The binder covered a surface of 6,7-dimethyl-8-ribityllumazine synthase from Gammaproteobacteria formed by helices and an adjoining strand. It was a helical minibinder of 68 residues.

Target sequence: MNRVQKFSVGIIRTSWYEEKIEIIVNEITKHQNLKCEIIQVPGSLELAQAGKRLLQSKKSPLDALIFCGIVVRGQTSHYELVTTETFRSIGSLALEYPEVRMINNVFCVENKRQLENRIQKNTSNNVEALISSLVNS

Starting binder: QSKKAAIKSLKKFFASFLSNIDPDVNDAEKKILKAFFKQFLKDAKVDPQKALEKMSQFLSKFLKKAKS

The predicted pose of the binder on its target:
């Protein structure tokens, strides 16, 4: 272990599409400069509340929350409502805790094929952007 | 200043979300979404909670339209 500093990150992940979600989570946890705590929830509507509970339970502050999920039209009742409420609720939490970096890494797609070759790449880009933001602060 | 920190957080929050929404959205739709993001950042300087609500309403309409 050659690195001294690690950033404290909460990963709040959904339960559906387990194989794909594990790819997403592993893309985050592979970074040695992140100390990750993982919280699993049933679906995307529960993400913000779980994030808030984690923030309230910590003795020392988290540097970031990363929200991970997959919402697929036709496989999710009321796709537009679920997607927009997930966005709204996480955004509202970000306003409440402005010093915590919050990354919305929820994939909202028309079909499962749109996830191919994207969940790993886009997650990597979002994590790298997060790390850069934390280092520069 | 709470408002400045909130705007910084929302910028990162929305940028990460934009990369993951409907990845096969065409160039015209991407342009519309990016333009609305730019306006969102301007609105957030005035009232970040209202800006978030406006963006959420836009997103709902955008997703319904993209369905067809």
């Amino acid at each position: 272990m050659n690195r001294v500093q690690k950033f404290s990150v909460g990963i709040i992940r959904t339960s559906w599409y387990e194989e794909k979600i594990e790819i997403i989570v592993n893309e985050i946890t592979k970074h040695q400069n992140l100390k990750c705590e993982i919280i699993q929830v049933p679906g995307s509507l529960e993400l913000a509340q779980a994030g808030k509970r984690l923030l309230q339970s910590k003795k020392s502050p988290l540097d970031a929350l990363i929200f991970c999920g997959i919402v697929v039209r036709g496989q999710t009742s009321h796709y537009e409502l679920v997607t927009t409420e997930t966005f709204r609720s996480i955004g509202s939490l970000a306003l409440e805790y402005p010093e915590v970096r919050m990354i919305n890494n929820v994939f909202c797609v028309e079909n499962k094929r749109q996830l191919e070759n994207r969940i790993q790449k886009n997650t990597s880009n979002n994590v790298e952007a997060l790390i850069s933001s934390l280092v520069n602060s | 200043q709470s408002k400045k920190a909130a705007i910084k957080s929302l910028k990162k929050f929305f940028a990460s979300f934009l990369s993951n929404i409907d990845p096969d959205v065409n160039d015209a739709e991407k342009k519309i979404l990016k333009a609305f993001f730019k306006q969102f950042l301007k609105d957030a300087k005035v009232d970040p909670q209202k800006a978030l609500e406006k963006m959420s309403q836009f997103l709902s309409k955008f997703l319904k339209k993209a369905k067809s």

All structures and shifts in binding were computed, and none was checked by measurement. Each step changed binder residues in the template, the best design up to that point.

## Step 1: N20S and L59F

N20, in helix 1, hydrogen-bonded to target N105, N122 and the C108 backbone and touched F107; L59, in helix 3, lay against target T84 and F87. The pair sharply lowered predicted affinity and was discarded. No reliable complex emerged, leaving lost hydrogen bonds and crowding by phenylalanine as untested explanations.

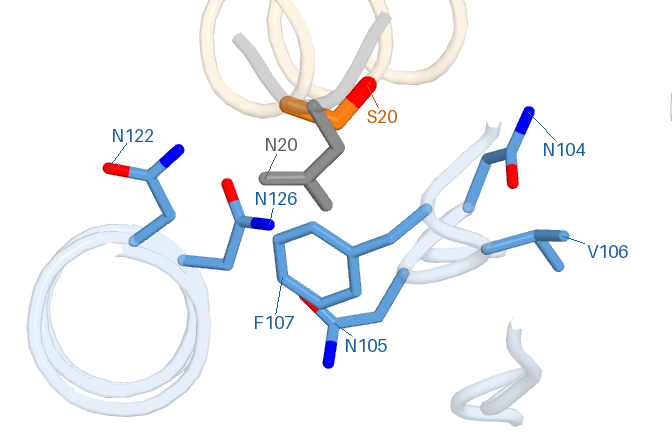
N20S near target N105, F107 and N122, with the old side chain gray, the new one orange and target residues blue. Dashes in these pictures mark polar contacts in a single prediction; the description keeps to bonds found in a majority of the models.

## Step 2: D24P and K64R

Loop residue D24 hydrogen-bonded to target Q114, and K64, in helix 3, touched target E80. With these changes, the modelled complex seemed more loosely bound, so the template stayed. The binder could not be placed with confidence, which left the cause open.

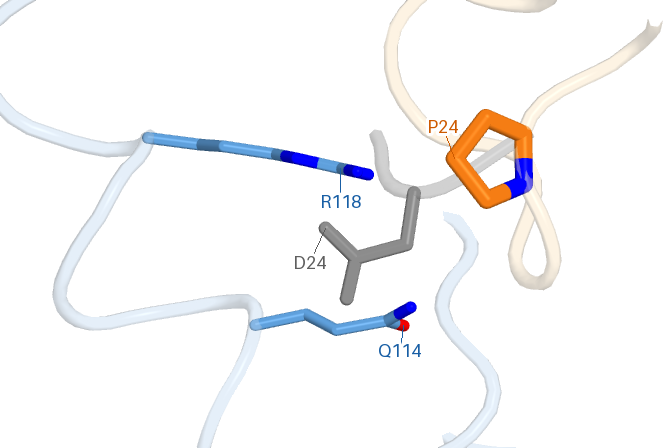
D24P near target Q114 and R118.

## Step 3: A5Q and Q57K

A5, in helix 1, grazed target P98, while Q57, in helix 3, had no lasting partner. The variant was predicted to bind about as well as the template and was not kept. Q5 rested on P98 and K57 remained free, suggesting that both positions were peripheral.

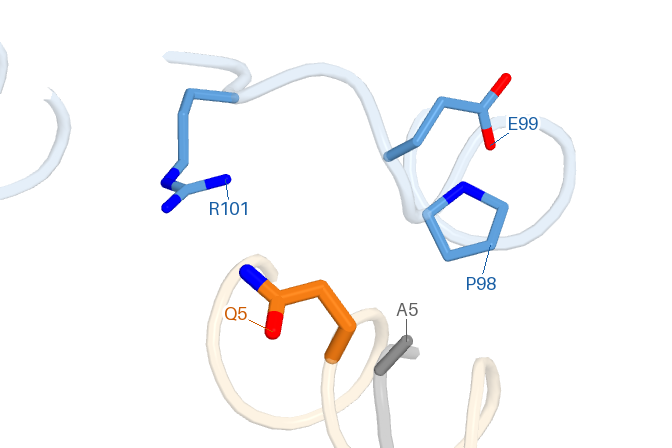
A5Q beside target P98, E99 and R101.

## Step 4: P23V and L52H

Loop residue P23 lay against target Q114 and R118, and L52, in helix 3, against target F87, G91 and S92. Predicted interaction was strongly disfavoured, and the pair was rejected. The binding mode was uncertain; a looser loop or a polar ring on a largely nonpolar patch may have contributed.

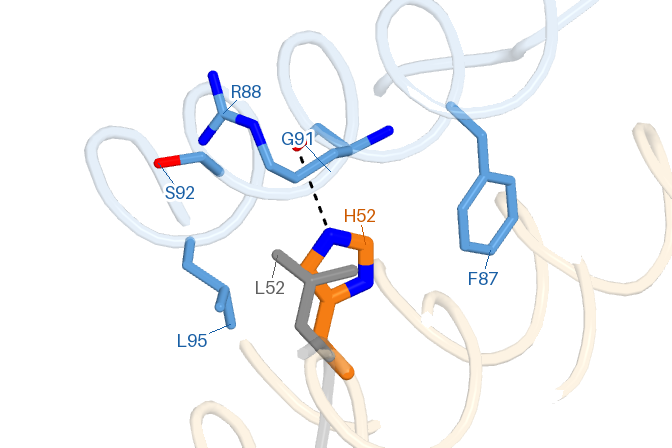
L52H near target F87, G91 and S92.

## Step 5: K12L and S60Y

K12, in helix 1, hydrogen-bonded to target S133, and S60, in helix 3, touched target T84. Modelled binding rose greatly, and this design became the template. L12 settled among target R101, I103, A129 and L130, while Y60 spread over target E80, L81 and T84. Both probably buried more nonpolar surface, though their shares could not be separated.

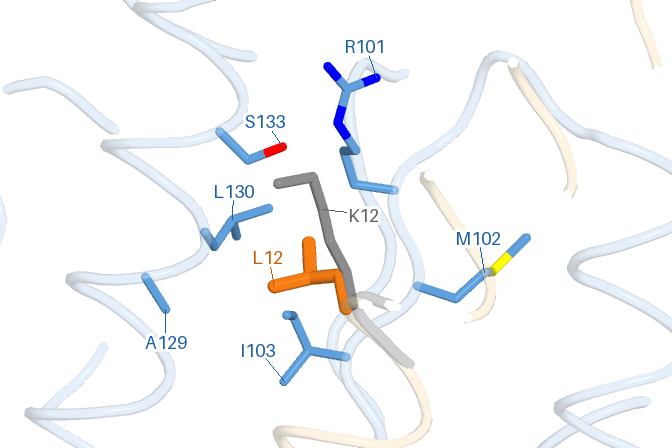
K12L among target R101, I103, A129 and L130.

## Step 6: S9Y and Q49V

S9, in helix 1, hydrogen-bonded to the target V100 backbone; Q49, in helix 3, only brushed target S92 and L95. Predicted affinity was essentially unchanged, and the template was retained. Y9 lay along target E99 and R101 and hydrogen-bonded to the latter, perhaps trading one bond for another. V49 scarcely reached L95.

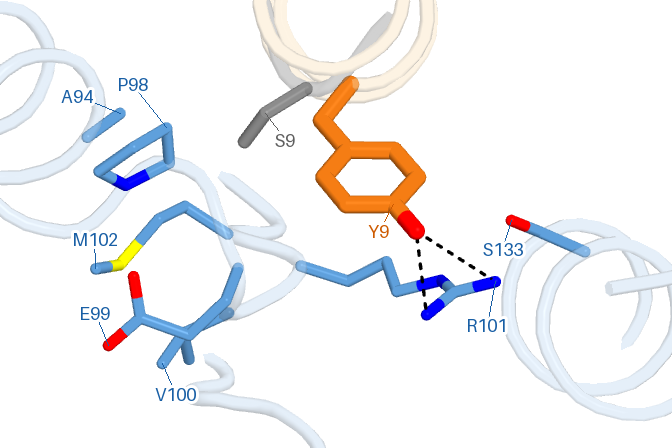
S9Y beside target E99, V100 and R101.

## Step 7: F13M and F17I

In helix 1, F13 contacted target F87, I90, G91 and N104, while F17 touched F87 and shared a backbone hydrogen bond with N104. The modelled complex seemed about as tightly bound, and neither change was kept. M13 left F87 but reached target M102 and I103, whereas I17 held only F87, so gains and losses may have cancelled.

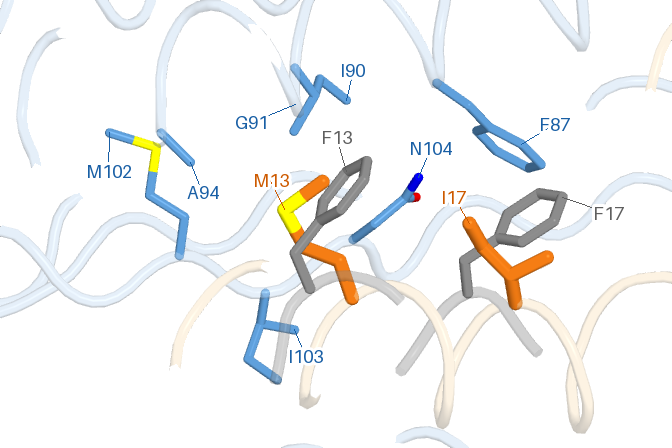
F13M and F17I near target F87, I90, M102 and N104.

## Step 8: S9N and S56T

S9 bonded to the target V100 backbone, and S56, in helix 3, touched target R88. Predicted binding roughly matched that of the template, which stayed. N9 hydrogen-bonded to the backbone of target Y97, P98 and V100, and T56 added target T84. These extra contacts brought no evident benefit.

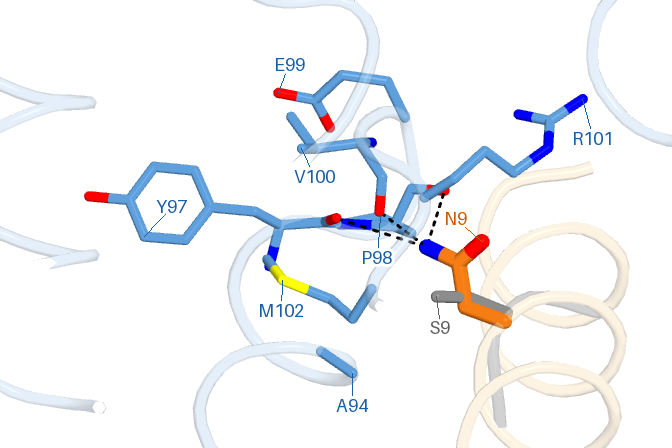
N9 of the S9N change beside target Y97, P98 and V100.

## Step 9: A5L and L52H

A5 touched target P98, and L52 covered target G91, S92 and L95. Interaction was disfavoured in the prediction, and the variant was dropped. L5 added target E99. H52 contacted F87 and G91 and bonded to the R88 backbone, but left S92 and L95. Both designs containing H52 had lost ground, hinting that leucine suited this patch better, although histidine was never tested alone.

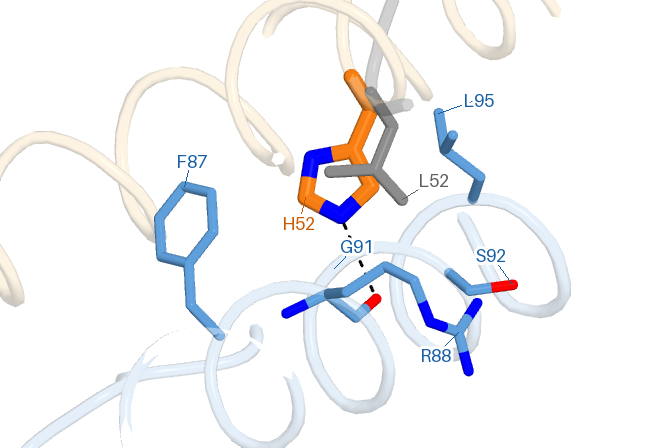
L52H among target F87, R88, G91 and L95.

## Step 10: L12K and N20S

L12 sat among target R101, I103, A129 and L130, and N20 hydrogen-bonded to target N105, N122 and C108. Modelled binding dropped, so the template stood. K12 merely skimmed target M102 and S133. S20 kept F107 and a backbone bond to R118 but lost the other bonds, presumably being too short. Either loss could have explained the decline.

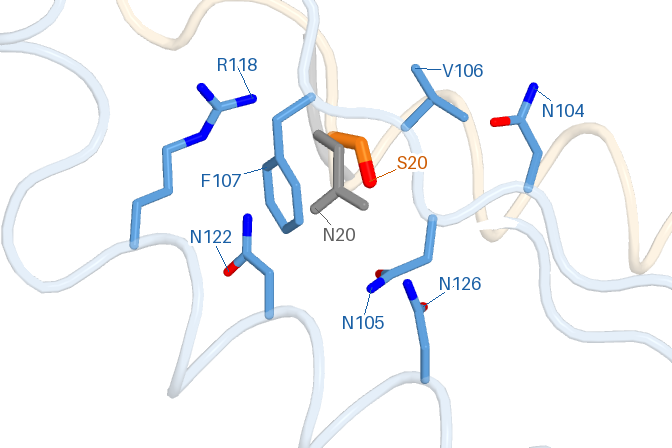
N20S near target N105, F107, R118 and N122.

## Step 11: F13L and Q49R

F13 lay against target F87, I90, G91 and N104, and Q49 brushed target S92 and L95. The changes raised predicted affinity and entered the template. L13 gave up F87 and G91 for target M102 and I103, while R49 hydrogen-bonded to S92 and rested on L95. Methionine had shifted similarly without a net gain, so arginine's reach may have mattered.

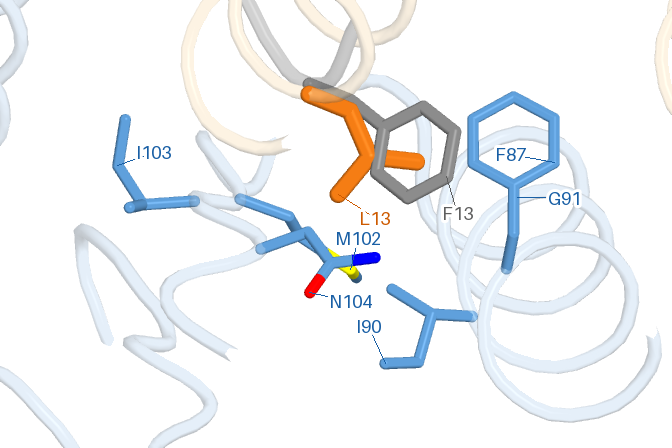
F13L among target I90, M102, I103 and N104.

## Step 12: L13I and D22P

L13 touched target I90, M102, I103 and N104; loop residue D22 hydrogen-bonded to target Q114 and the C108 backbone. The modelled complex seemed more tightly bound, and both changes were carried forward. I13 regained F87, and P22 exchanged the hydrogen bonds for packing against target C108, V109 and E110. Proline may also have stiffened the loop and removed repulsion from E110.

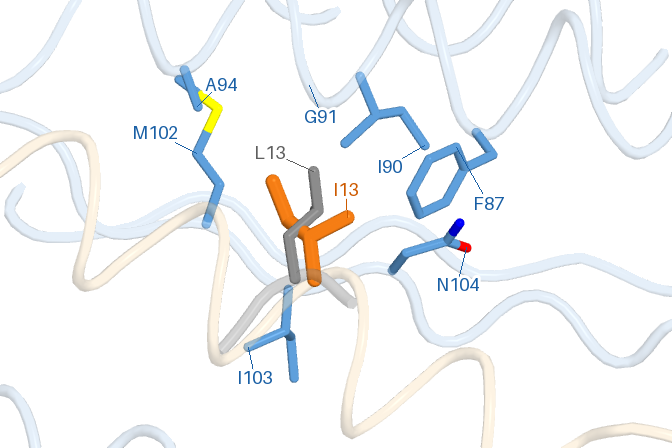
L13I among target F87, I90, M102 and I103.

## Step 13: A6L and L12S

A6, in helix 1, touched target L95 and P98, and L12 occupied the patch around target I103 and L130. The variant was predicted to bind worse than the template and was set aside. L6 added target A94, but S12 hardly reached R101, M102 or I103. As with lysine, losing leucine's nonpolar packing was a plausible cause.

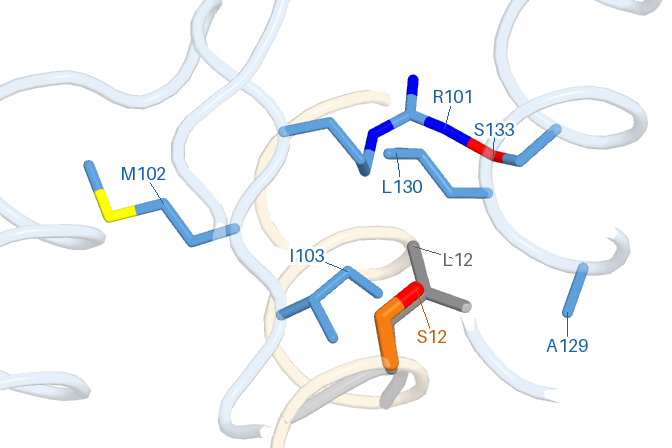
L12S near target R101, I103, A129 and L130.

## Step 14: A6K and P48I

A6 contacted target L95 and P98, and P48, in helix 3, also touched L95. Predicted interaction was disfavoured, and the template was retained. K6 and I48 kept the same partners, but binder S9 lost its bonds to the target V100 and M102 backbone. A larger residue at position 6 may have displaced this end of the helix.

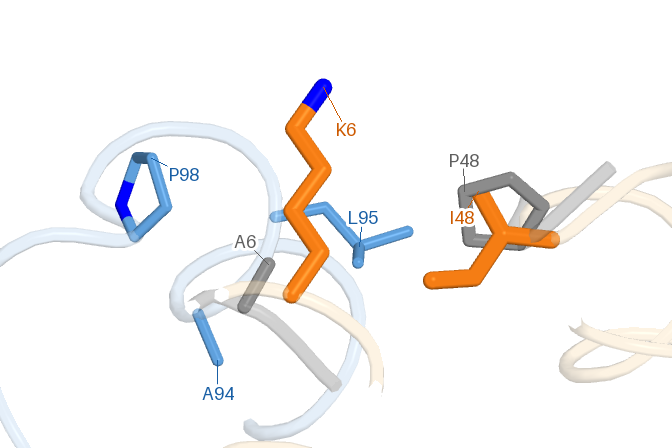
A6K and P48I beside target A94, L95 and P98.

## Step 15: P23L and Y60F

P23 rested on target Q114 and R118, and Y60 on target E80, L81 and T84. Modelled binding held about steady, and the pair was not adopted. L23 made no persistent contact, while F60 kept tyrosine's partners, suggesting that the hydroxyl was dispensable.

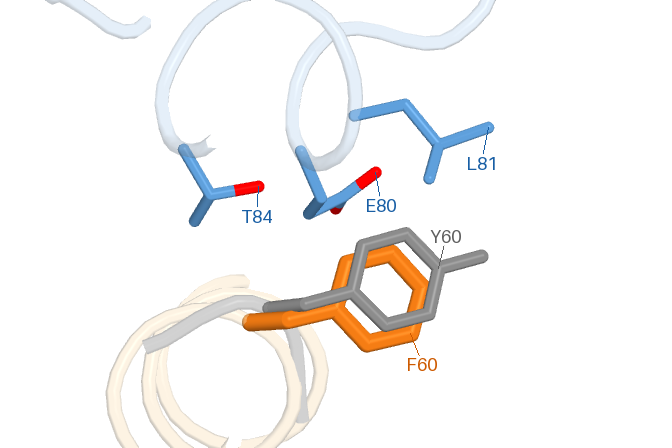
Y60F against target E80, L81 and T84.

## Step 16: S19N and N26T

S19, in helix 1, hydrogen-bonded to target N126 and, through backbone, to R118 and N122; loop residue N26 had no stable partner. The changes raised predicted affinity and were kept. N19 made the same bonds and T26 stayed clear of the target, so the contacts did not explain the gain.

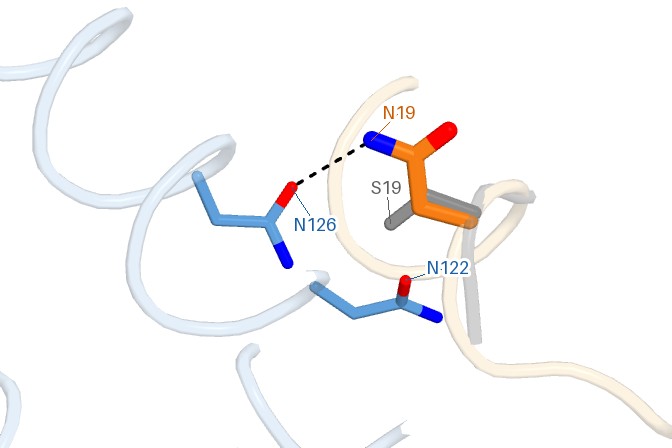
S19N beside target N122 and N126.

## The resulting design

Step 16 gave the best design, carrying K12L, F13I, S19N, D22P, N26T, Q49R and S60Y. It had a confidently modelled interface and was predicted to bind far better than the starting binder.

Final binder: QSKKAAIKSLKLIFASFLNNIPPDVTDAEKKILKAFFKQFLKDAKVDPRKALEKMSQFLYKFLKKAKS

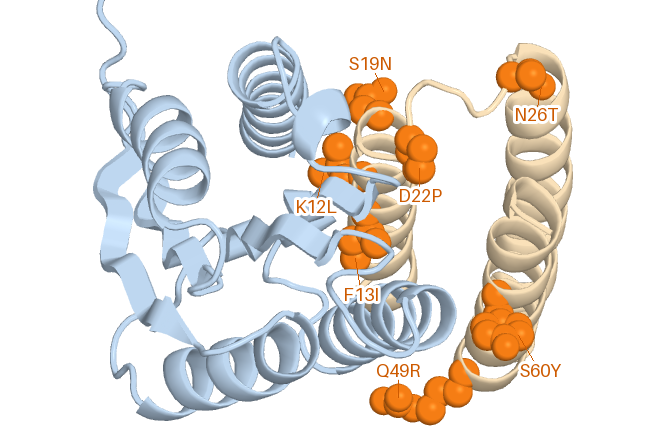
The final complex, with the target pale blue, the binder pale orange and side chains that differ from the start as orange spheres.

## What the predictions favoured

The predictions favoured a nonpolar centre with polar edges, although paired changes left individual contributions uncertain. Binder L12 covered target I103, A129 and L130, and I13 fitted between target F87, I90 and M102. Binder F14, F17, M55 and L59 surrounded F87, with leucine at 52 over target G91 and an aromatic ring at 60 over target L81 and T84.

At the edges, the preferred designs had N20 bonding to target N105 and N122, N19 to target N126, R49 to target S92, and proline at 22 against target C108 to E110. Binder positions 5 and 9 appeared tolerant. Lysine or serine at 12, serine at 20, histidine at 52 and larger residues at 6 accompanied weaker predicted binding and were the choices to avoid.